# Antibody substitutions against a YabP/YqfC family sporulation protein

The starting design was an antibody Fv set against strands and loops of a YabP/YqfC family sporulation protein from Eubacteriales. All structures and effects described here are model predictions, plausible but untested by experiment.

Target sequence: MTQVHFYDQTCVHVDGYRQIVSFDTTQVLLRCKKNMLVIEGNALRIASFDEAEITVRGDIAAVRWKVEEAEKHA

Starting design: VH: QVQLVESGGGLVQPGRSLRLSCAASGFTFSSHIMHWVRQVPGKGLEWVSGILNLQDLAVYADFVKGRFTIARDNAKNSLFLQMNSLRAEDTALYYCAKYSKIGGSDYYAMDVWGQGTTVTVSS VL: AIQMTQSPSSLSASVGDRVTITCRTSQTIDSYLNWYQQKPGKAPKLLIYDASSLQSGVPSRFSGSGYGTDFTLTISSLQPEDFATYFCQQDYVQRLAFGQGTKVEIK

A model of the two together, with the target as the first chain:
Amino acid sequence: MTQVHFYDQTCVHVDGYRQIVSFDTTQVLLRCKKNMLVIEGNALRIASFDEAEITVRGDIAAVRWKVEEAEKHA
Amino acid sequence: QVQLVESGGGLVQPGRSLRLSCAASGFTFSSHIMHWVRQVPGKGLEWVSGILNLQDLAVYADFVKGRFTIARDNAKNSLFLQMNSLRAEDTALYYCAKYSKIGGSDYYAMDVWGQGTTVTVSS
Amino acid sequence: AIQMTQSPSSLSASVGDRVTITCRTSQTIDSYLNWYQQKPGKAPKLLIYDASSLQSGVPSRFSGSGYGTDFTLTISSLQPEDFATYFCQQDYVQRLAFGQGTKVEIK
């Protein structure tokens, strides 16, 4: 189960992620069990992470589930 | 064209250090997590380490035990592996690999690998 | 770490044969399994991703299947250029892992 905790507008803590797949200062992409979690903002940085938990700091604008888009191949 | 070229391998004695480099071209290096993978005779492929694209935050295989440090210089499109306290079991061909979104999907994988650089640790 | 076990370690087969390679994991990895092909003297090449999806340029005689802990790579009609070693690799967690490899030799 993925849990997301906001600490004001400057920090997001995620429990239950699987992988960090991409990161820049405006977007952090986390793969979770079912979907991709997107953390959006400005001046984003990863304050800490381990195998299951991650803390992201910066100007946090949104956290959303990304609908997976898959290209089917013939 | 995406290319990865490893260098810095060689013959070294146990207990010594070696620094591997990987020169990247043909893509936006700073947008990609990067990996080192080694190929040990008799054991096949072993994942060594990965590094996030914009911070010096990294994960390591258990066998590394603090001896290796992965690093990157995004301004120079370069990935590094500092290998300290080398042991005979570290003898391998070392590859760097680019971690990328595959096709139009949200699936990521190591899609491009370099040719590798050989490290030999022996007395 | 997630343990990956391939079977068999090696096999010999004739051109035109159906070849099946299995990969078993120590815990569920859902569909987050890749297959790589490595020809002698070359770097590994991504063949199949997400258990069953073919990478661009991979012939349709290759197929992958599986979910959870048991995965299969199949070559429906073996060709001379398919002489190689095949590796499974999990991409379920941050720390990646490979199977020990399966060497396919053409008789």

Binder residues are marked HC (heavy chain) or LC (light chain), and unmarked residues belong to the target. Numbering is sequential along each chain, not by an antibody scheme.

CDR-H2 (including HC 52–59) lay on a hydrophobic patch formed by target Ile20, Phe23, Ile46 and Phe49. CDR-H3 (including HC 99–108) reached Val21 and Lys66. CDR-L1 (including LC 30–32) faced Arg31 and Lys33, while CDR-L3 (including LC 91–95) hydrogen-bonded along the Arg18–Ile20 strand and reached Glu51.

## Round 1: tyrosine in place of HC Ser31, isoleucine in place of HC Leu52 and HC Leu57, methionine in place of LC Arg95

HC Ser31, in CDR-H1, had grazed target Ser22. HC Leu52 had rested on Ile20, HC Leu57 had covered Ile46 and Phe49, and LC Arg95 had formed a salt bridge with Glu51. The predicted effect was unfavorable for binding.

HC Tyr31 still only grazed Ser22. HC Ile52 added Phe23, but HC Ile57 lost Ile46 and the uncharged LC Met95 found no steady partner. Those losses may have outweighed the gain.

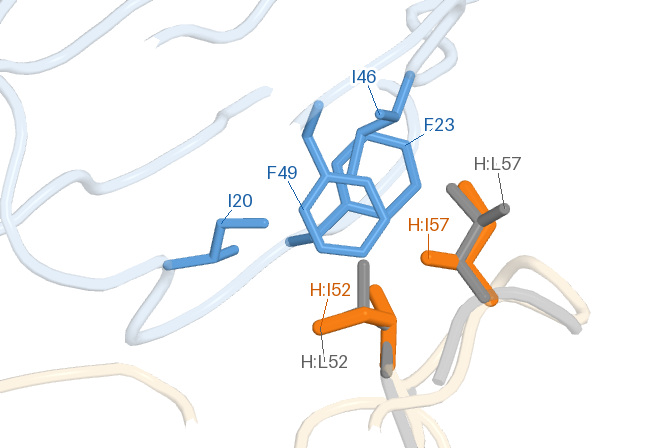
Isoleucine in place of HC Leu52 and HC Leu57 beside target Ile20, Phe23, Ile46 and Phe49, with old side chains gray, new ones orange and target residues blue. These views use one predicted model apiece and draw its polar contacts as dashes; a bond that most other predictions lack is treated as absent in the text.

## Round 2: tyrosine in place of HC Leu57, glutamine in place of HC Asp106, valine in place of LC Asp91

HC Leu57 had sat on the hydrophobic patch, HC Asp106 had paired with target Lys66, and LC Asp91 had hydrogen-bonded to Gln19. The binder bearing these substitutions was expected to stick worse than the running best.

HC Tyr57 reached Phe23 and bonded to the Ile46 backbone, but HC Gln55 lost those same contacts, suggesting displacement. HC Gln106 gave up the salt bridge, and LC Val91 could bond only through its backbone.

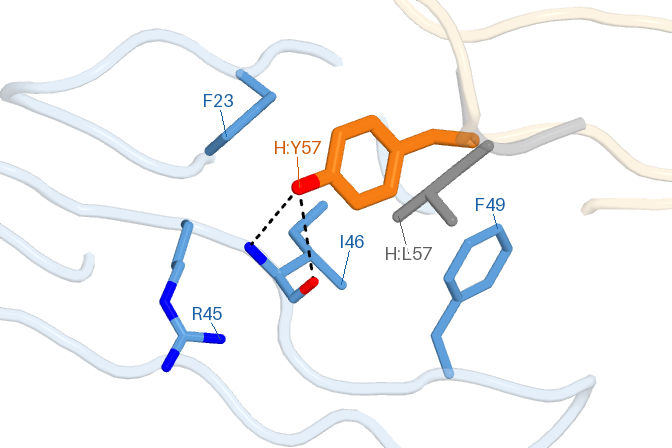
Tyrosine in place of HC Leu57, with target Phe23, Arg45, Ile46 and Phe49.

## Round 3: phenylalanine in place of HC Leu54, tyrosine in place of LC Asp30, tryptophan in place of LC Leu54

HC Leu54 had touched target Phe23 and Asp24, and LC Asp30 had paired with Lys33. LC Leu54, in CDR-L2, had no steady contact. This variant's modelled binding outperformed the running best, and all three substitutions were carried forward.

HC Phe54 lay against Phe23 and Thr25, while LC Trp54 stayed off the target. LC Tyr30 rested on Lys33 and Lys34, and LC Tyr92 also reached Lys33. Aromatic rings can cover the hydrocarbon stems of lysines, which may have repaid the lost salt bridge.

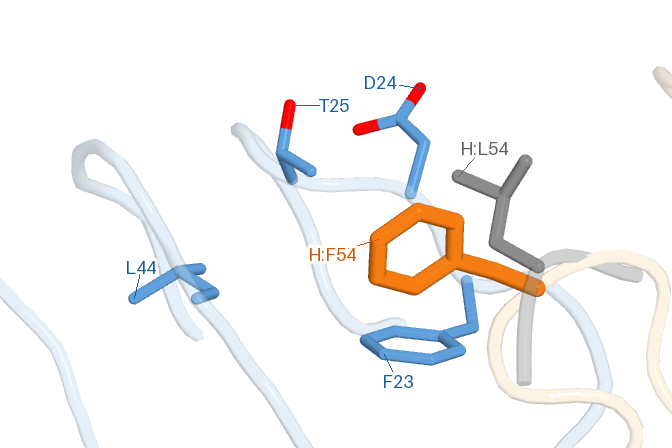
Phenylalanine in place of HC Leu54, with target Phe23, Asp24, Thr25 and Leu44.

## Round 4: tryptophan in place of HC Tyr99, methionine in place of LC Tyr30, serine in place of LC Asp91

HC Tyr99 had contacted target Gln19 and Val21, and LC Tyr30 the two lysines. LC Asp91 had bonded to Gln19 and now also paired with Arg31. The computed effect on binding was unfavorable.

HC Trp99 bonded to the Val21 backbone but lost Gln19. LC Met30 only brushed the lysines, and LC Ser91 retained just backbone bonds. The thinner side-chain contact was a likely cause.

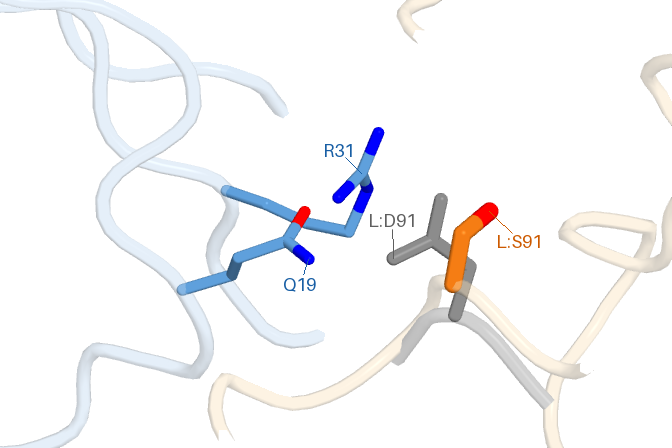
Serine in place of LC Asp91, with target Gln19 and Arg31.

## Round 5: leucine in place of HC Gly103, tryptophan in place of LC Tyr32, valine in place of LC Tyr92

HC Gly103 had no steady contact. LC Tyr32 had leaned on target Arg31, while LC Tyr92 had bonded to Arg18 and covered it and Lys33. This binder was predicted to stick far worse than the running best.

It could not be placed reliably on the target. Valine probably offered too little surface for the long basic side chains, though the other substitutions could also have disturbed the fit.

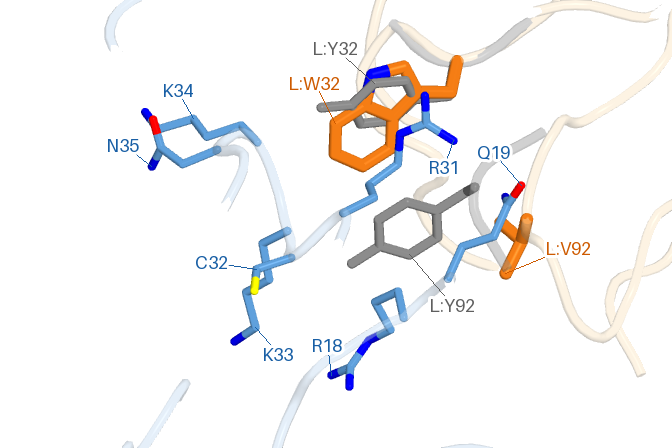
Tryptophan in place of LC Tyr32 and valine in place of LC Tyr92, overlaid on the earlier pose near target Arg18, Arg31 and Lys33.

## Round 6: leucine in place of HC Phe54, aspartate in place of LC Tyr30

HC Phe54 had touched target Phe23 and Thr25, and LC Tyr30 had covered Lys33 and Lys34. With both starting residues restored, predicted binding underperformed the running best.

The Asp24 contact and Lys33 salt bridge returned, but CDR-L3 lost packing on Arg18, Gln19 and Lys33. Because LC Trp54 remained, at least one of the two reverted aromatics appeared to have contributed in round 3.

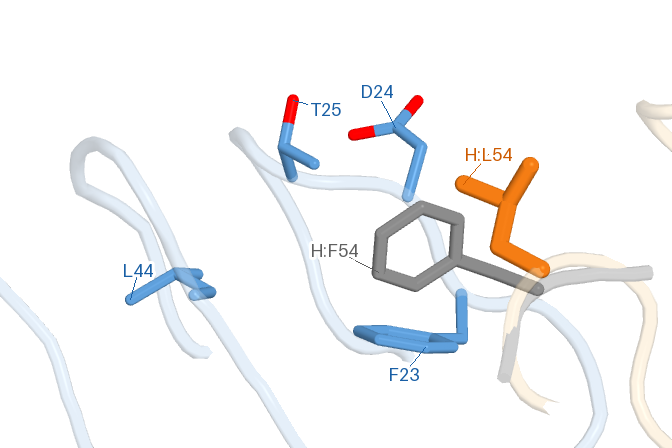
Leucine in place of HC Phe54, with target Phe23, Asp24, Thr25 and Leu44.

## Round 7: aspartate in place of HC Asn53 and HC Tyr108, isoleucine in place of LC Val93, histidine in place of LC Arg95

HC Asn53 had bonded to the target Phe23 backbone, and HC Tyr108 had covered Val21, Ser22 and Leu29. LC Val93 had contacted Arg18 and Gln19, and LC Arg95 had paired with Glu51. The modelled effect was strongly unfavorable for binding.

No dependable binding position emerged. A carboxylate against Val21 and Leu29 was probably costly, and histidine, mostly neutral, would be a poor partner for Glu51.

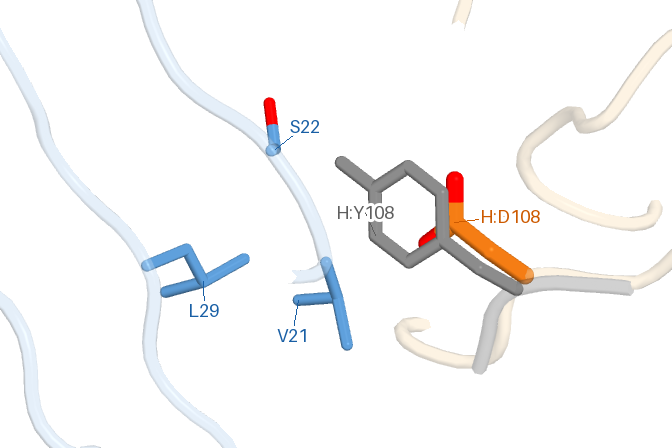
Aspartate in place of HC Tyr108, overlaid on the earlier pose with target Val21, Ser22 and Leu29.

## Round 8: isoleucine in place of HC Val59, histidine in place of HC Tyr99

HC Val59 had rested on target Phe49, while HC Tyr99 had bonded to Gln19 and touched Val21. The resulting binder was expected to stick better than the running best, and both substitutions were kept.

HC Ile59 stayed on Phe49, and HC His99 merely grazed Gln19. These contacts did not explain the gain.

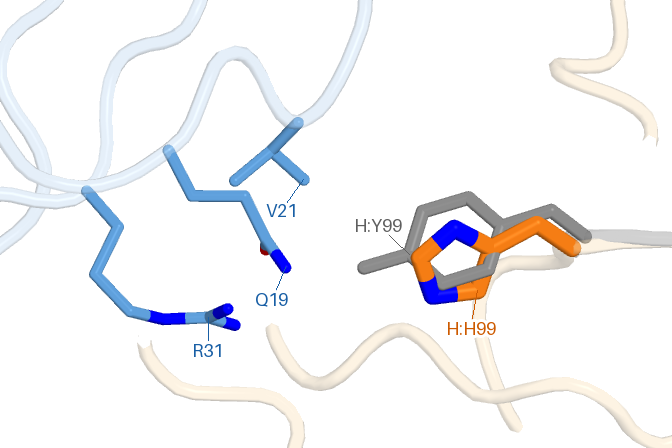
Histidine in place of HC Tyr99, with target Gln19, Val21 and Arg31.

## Round 9: leucine in place of HC Gln55, asparagine in place of HC Lys101 and LC Tyr32, aspartate in place of LC Tyr30

HC Gln55 had touched target Phe23 and Arg45 and bonded to the Ile46 backbone. HC Lys101 had paired with Glu69, close to the like-charged Lys66. The LC tyrosines had covered Arg31, Lys33 and Lys34. Computed binding fell far short of the running best.

The variant's placement was uncertain. Removing both CDR-L1 rings and the polar HC side chains probably weakened several areas at once.

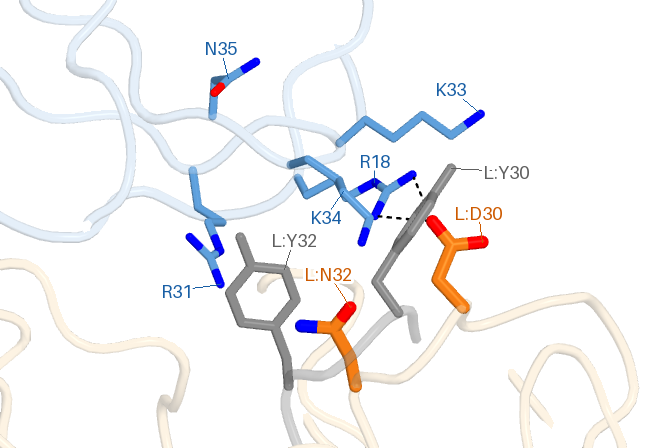
Asparagine in place of LC Tyr32 and aspartate in place of LC Tyr30, with target Arg31, Lys33 and Lys34.

## Round 10: tryptophan in place of HC Tyr108 and LC Tyr92, phenylalanine in place of LC Tyr30

HC Tyr108 had lain on target Val21 and Ser22, LC Tyr92 on Arg18, Arg31 and Lys33, and LC Tyr30 on Lys33 and Lys34. The predicted effect on binding was unfavorable.

HC Trp108 traded Ser22 for Leu29 and Met36, and LC Trp92 kept its partners. However, LC Phe30 lost steady contact, and neighboring hydrogen bonds to the Lys34 and Arg18 backbone disappeared. An aromatic ring alone seemed insufficient at LC 30, although the tryptophans may have shifted the loops.

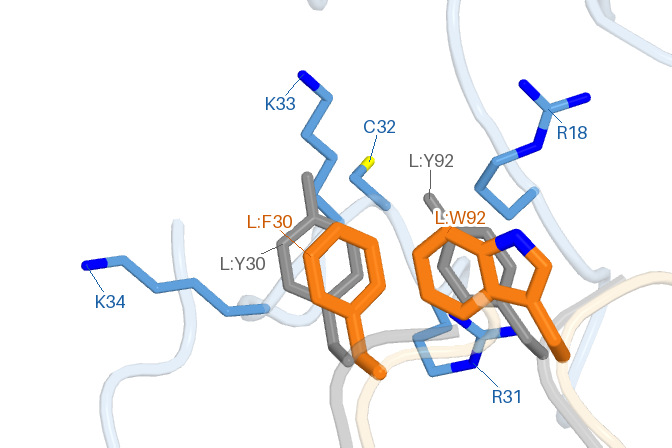
Tryptophan in place of LC Tyr92 and phenylalanine in place of LC Tyr30, with target Arg18, Arg31, Lys33 and Lys34.

## Round 11: tyrosine in place of HC Phe54, phenylalanine in place of HC Gln55, lysine in place of HC Gly104, tryptophan in place of LC Tyr92

HC Phe54 had touched target Phe23 and Thr25, HC Gln55 had bonded to the Ile46 backbone, and HC Gly104 had grazed Glu69. LC Tyr92 had covered its three basic partners. This binder was modelled as sticking far worse than the running best.

HC Tyr54 added Asp24, and HC Lys104 found no partner. HC Phe55 reached Leu44 but could not supply the Ile46 hydrogen bond, a plausible cost. LC Trp92 held its place, but LC Tyr30 lost Lys34.

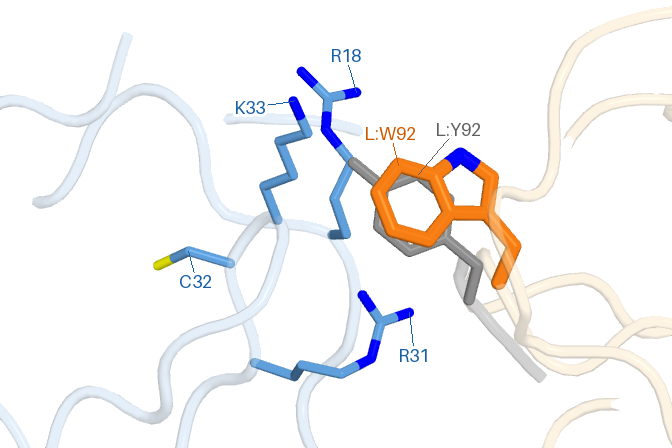
Tryptophan in place of LC Tyr92, with target Arg18, Arg31, Cys32 and Lys33.

## Round 12: phenylalanine in place of HC Leu52, leucine in place of HC Phe54, valine in place of HC Ile59, asparagine in place of LC Asp91

HC Leu52 had touched target Ile20, HC Phe54 had touched Phe23 and Thr25, and HC Ile59 had touched Phe49. LC Asp91 had bonded to Gln19 and Arg31. The variant's predicted binding surpassed the running best, and all four substitutions were carried forward.

HC Phe52 spanned Ile20 and Phe23, perhaps filling the hydrophobic patch more completely. HC Leu54 and HC Val59 resumed their starting contacts, and LC Asn91 preserved the hydrogen bonds without a charge. No single substitution could be credited.

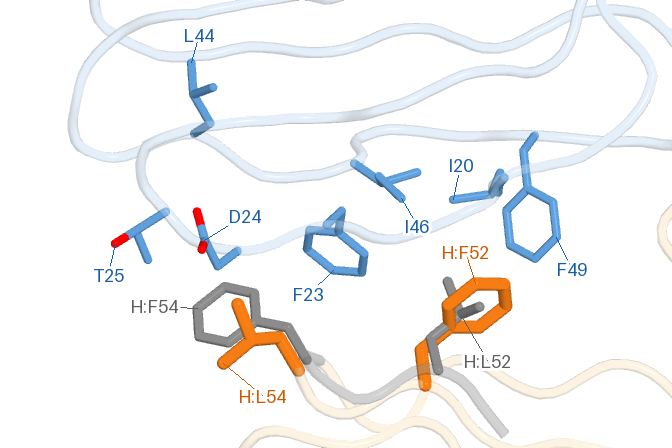
Leucine in place of HC Phe54 and phenylalanine in place of HC Leu52, with target Ile20, Phe23, Asp24 and Thr25.

## Round 13: leucine in place of HC Phe52, phenylalanine in place of HC Tyr108, aspartate in place of LC Tyr30 and LC Tyr92

HC Phe52 had spanned target Ile20 and Phe23, HC Tyr108 had covered Val21 and Ser22, and the LC tyrosines had lain across the basic residues. The computed effect was strongly unfavorable for binding.

HC Phe108 kept its contacts, but HC Leu52 traded Phe23 for Phe49 and LC Asp30 lost Lys34. LC Asp92 formed salt bridges with Arg18 and Arg31. Such charge pairs compete with water and may have been worth less than ring packing.

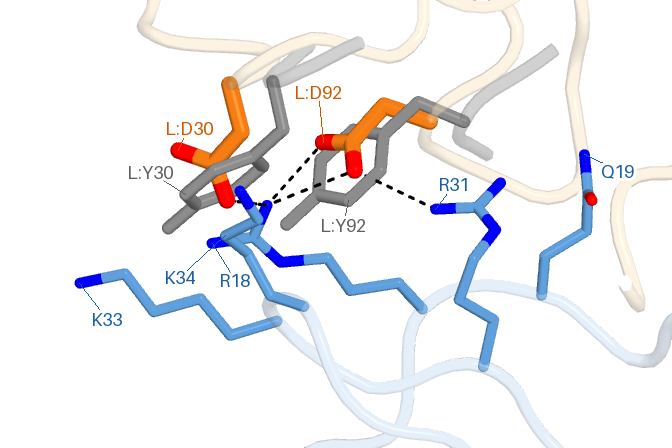
Aspartate in place of LC Tyr92 and LC Tyr30, with target Arg18, Arg31, Lys33 and Lys34.

## Round 14: tyrosine in place of HC Phe52, serine in place of HC Ala58, aspartate in place of LC Tyr30

HC Phe52 had contacted target Ile20 and Phe23, HC Ala58 had grazed Phe49, and LC Tyr30 had covered both lysines. The binder was expected to stick far worse than the running best.

HC Tyr52 bonded to the Ile20 backbone but left Phe23, and HC Asn53 lost its bond there, so the added hydroxyl may have shifted the loop. HC Ser58 changed little, and LC Asp30 only brushed Lys33.

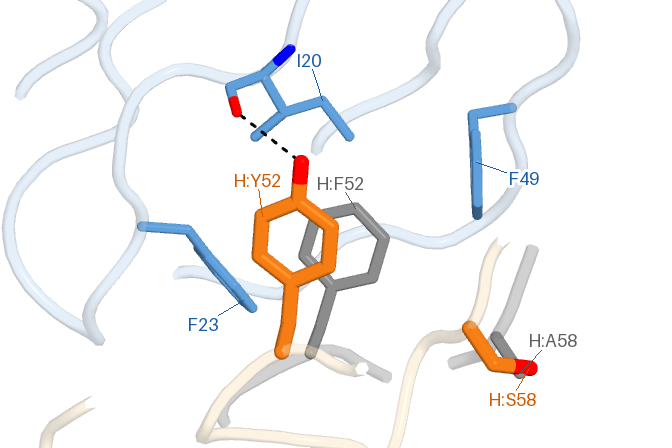
Tyrosine in place of HC Phe52 and serine in place of HC Ala58, with target Ile20, Phe23 and Phe49.

## Round 15: aspartate in place of HC His99, lysine in place of LC Tyr92

HC His99 had grazed target Val21, and LC Tyr92 had rested on Arg18, Arg31 and Lys33. Modelled binding lagged far behind the running best.

The complex had no trustworthy arrangement. Lysine among basic residues probably brought repulsion, and aspartate near the nonpolar Val21 may have added a penalty.

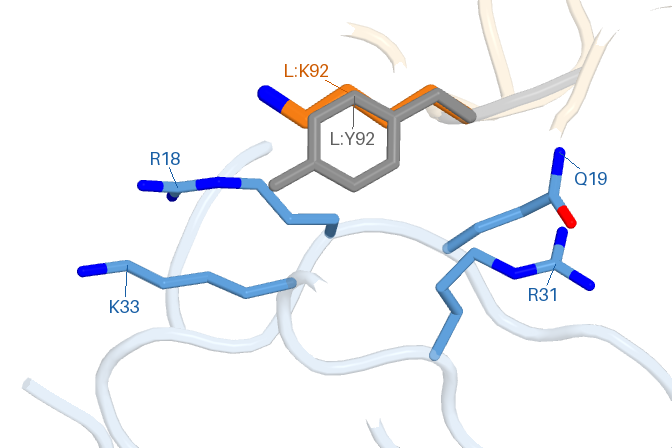
Lysine in place of LC Tyr92, overlaid on the earlier pose with target Arg18, Gln19, Arg31 and Lys33.

## Round 16: tryptophan in place of HC Tyr108, lysine in place of LC Tyr30 and LC Arg95, leucine in place of LC Tyr92

HC Tyr108 had covered target Val21 and Ser22, the LC tyrosines had covered the basic cluster, and LC Arg95 had paired with Glu51. The predicted effect on binding was strongly unfavorable.

HC Trp108 added Leu29, and LC Lys95 kept the salt bridge. LC Lys30 bonded to the Lys34 backbone, but neither it nor LC Leu92 covered Lys33. Lost packing and added positive charge were likely causes.

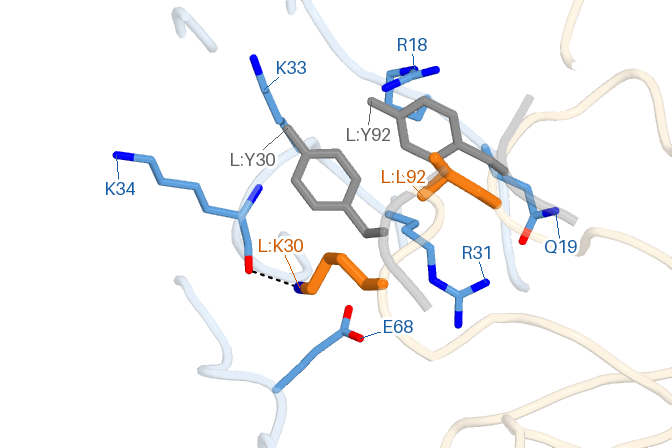
Leucine in place of LC Tyr92 and lysine in place of LC Tyr30, with target Arg18, Arg31, Lys33 and Lys34.

## Round 17: aspartate in place of LC Tyr30 and LC Tyr92, phenylalanine in place of LC Gln94, proline in place of LC Arg95

The tyrosines had lain on the target's basic cluster, LC Gln94 had bonded to the Arg18 and Ile20 backbone, and LC Arg95 had paired with Glu51. This binder was computed to stick far worse than the running best.

Both aspartates paired with Arg18, and LC Asp92 also with Arg31. LC Phe94 retained only packing on Gln19, LC Pro95 lost Glu51, and neighboring bonds to Gln19 vanished. The new salt bridges apparently could not offset the disrupted strand contacts.

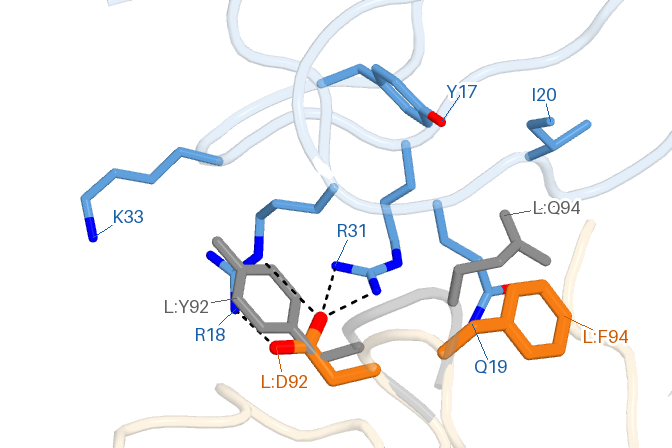
Aspartate in place of LC Tyr92 and phenylalanine in place of LC Gln94, with target Arg18, Gln19, Ile20 and Arg31.

## Round 18: tryptophan in place of HC Ala58 and HC Val59, aspartate in place of LC Tyr30, tyrosine in place of LC Arg95

HC Ala58 had grazed target Phe49, and HC Val59 had rested on it. LC Tyr30 had covered Lys33 and Lys34, and LC Arg95 had paired with Glu51. The variant's predicted binding greatly underperformed the running best.

The tryptophans found no new partners, and LC Tyr95 touched Glu51 without a salt bridge. LC Asp30 only brushed Lys33, while LC Tyr92 lost its packing on Arg31 and Lys33, suggesting that the two tyrosines had supported each other.

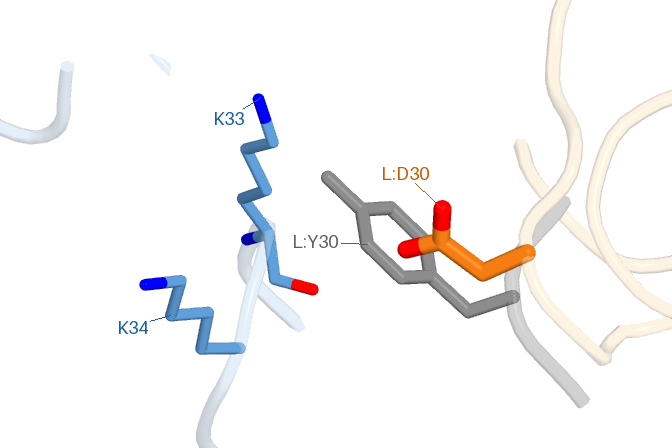
Aspartate in place of LC Tyr30, with target Lys33 and Lys34.

## The final design

The best design overall came from round 12, with a confidently modelled interface and far better predicted binding than the start. It differed by HC Phe52, HC His99, LC Tyr30, LC Trp54 and LC Asn91.

Final sequence: VH: QVQLVESGGGLVQPGRSLRLSCAASGFTFSSHIMHWVRQVPGKGLEWVSGIFNLQDLAVYADFVKGRFTIARDNAKNSLFLQMNSLRAEDTALYYCAKHSKIGGSDYYAMDVWGQGTTVTVSS VL: AIQMTQSPSSLSASVGDRVTITCRTSQTIYSYLNWYQQKPGKAPKLLIYDASSWQSGVPSRFSGSGYGTDFTLTISSLQPEDFATYFCQQNYVQRLAFGQGTKVEIK

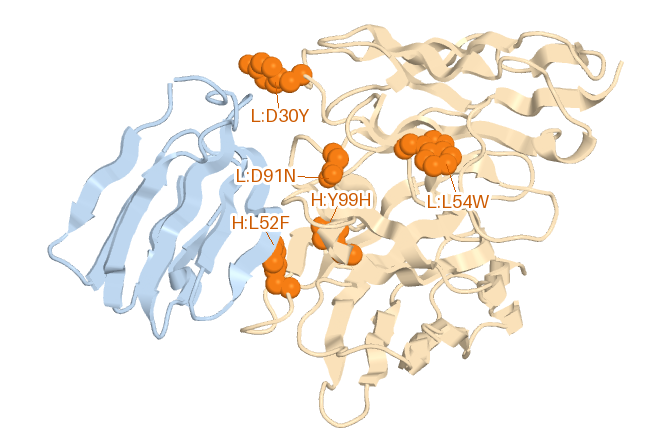
The whole final complex, with the target pale blue, the binder pale orange and side chains that differ from the start as orange spheres.

## What this target wants from a binder

Because substitutions came in groups, these preferences are inferences. On the target's Ile20, Phe23, Ile46 and Phe49, the predictions favor nonpolar side chains: phenylalanine at HC 52, leucine at HC 57, leucine or phenylalanine at HC 54, and valine or isoleucine at HC 59. Beside them, HC Asn53 and HC Gln55 supply amides that bond to the target backbone. HC Tyr108 covers Val21.

Over target Arg18, Arg31, Lys33 and Lys34, the predictions favor tyrosines at LC 30, 32 and 92. Along the Arg18–Ile20 strand, they favor keeping the hydrogen bonds of LC 91–94, with asparagine or aspartate at LC 91 and glutamine at LC 94. Charges suit LC Arg95 opposite Glu51 and HC Asp106 opposite Lys66.

The predictions argue against trading those light-chain tyrosines for charged or smaller residues, even where new salt bridges form. They also disfavor aspartate near Val21, hydrophobic replacements for the backbone-bonding glutamines, and added bulk that displaces a neighbor's contacts.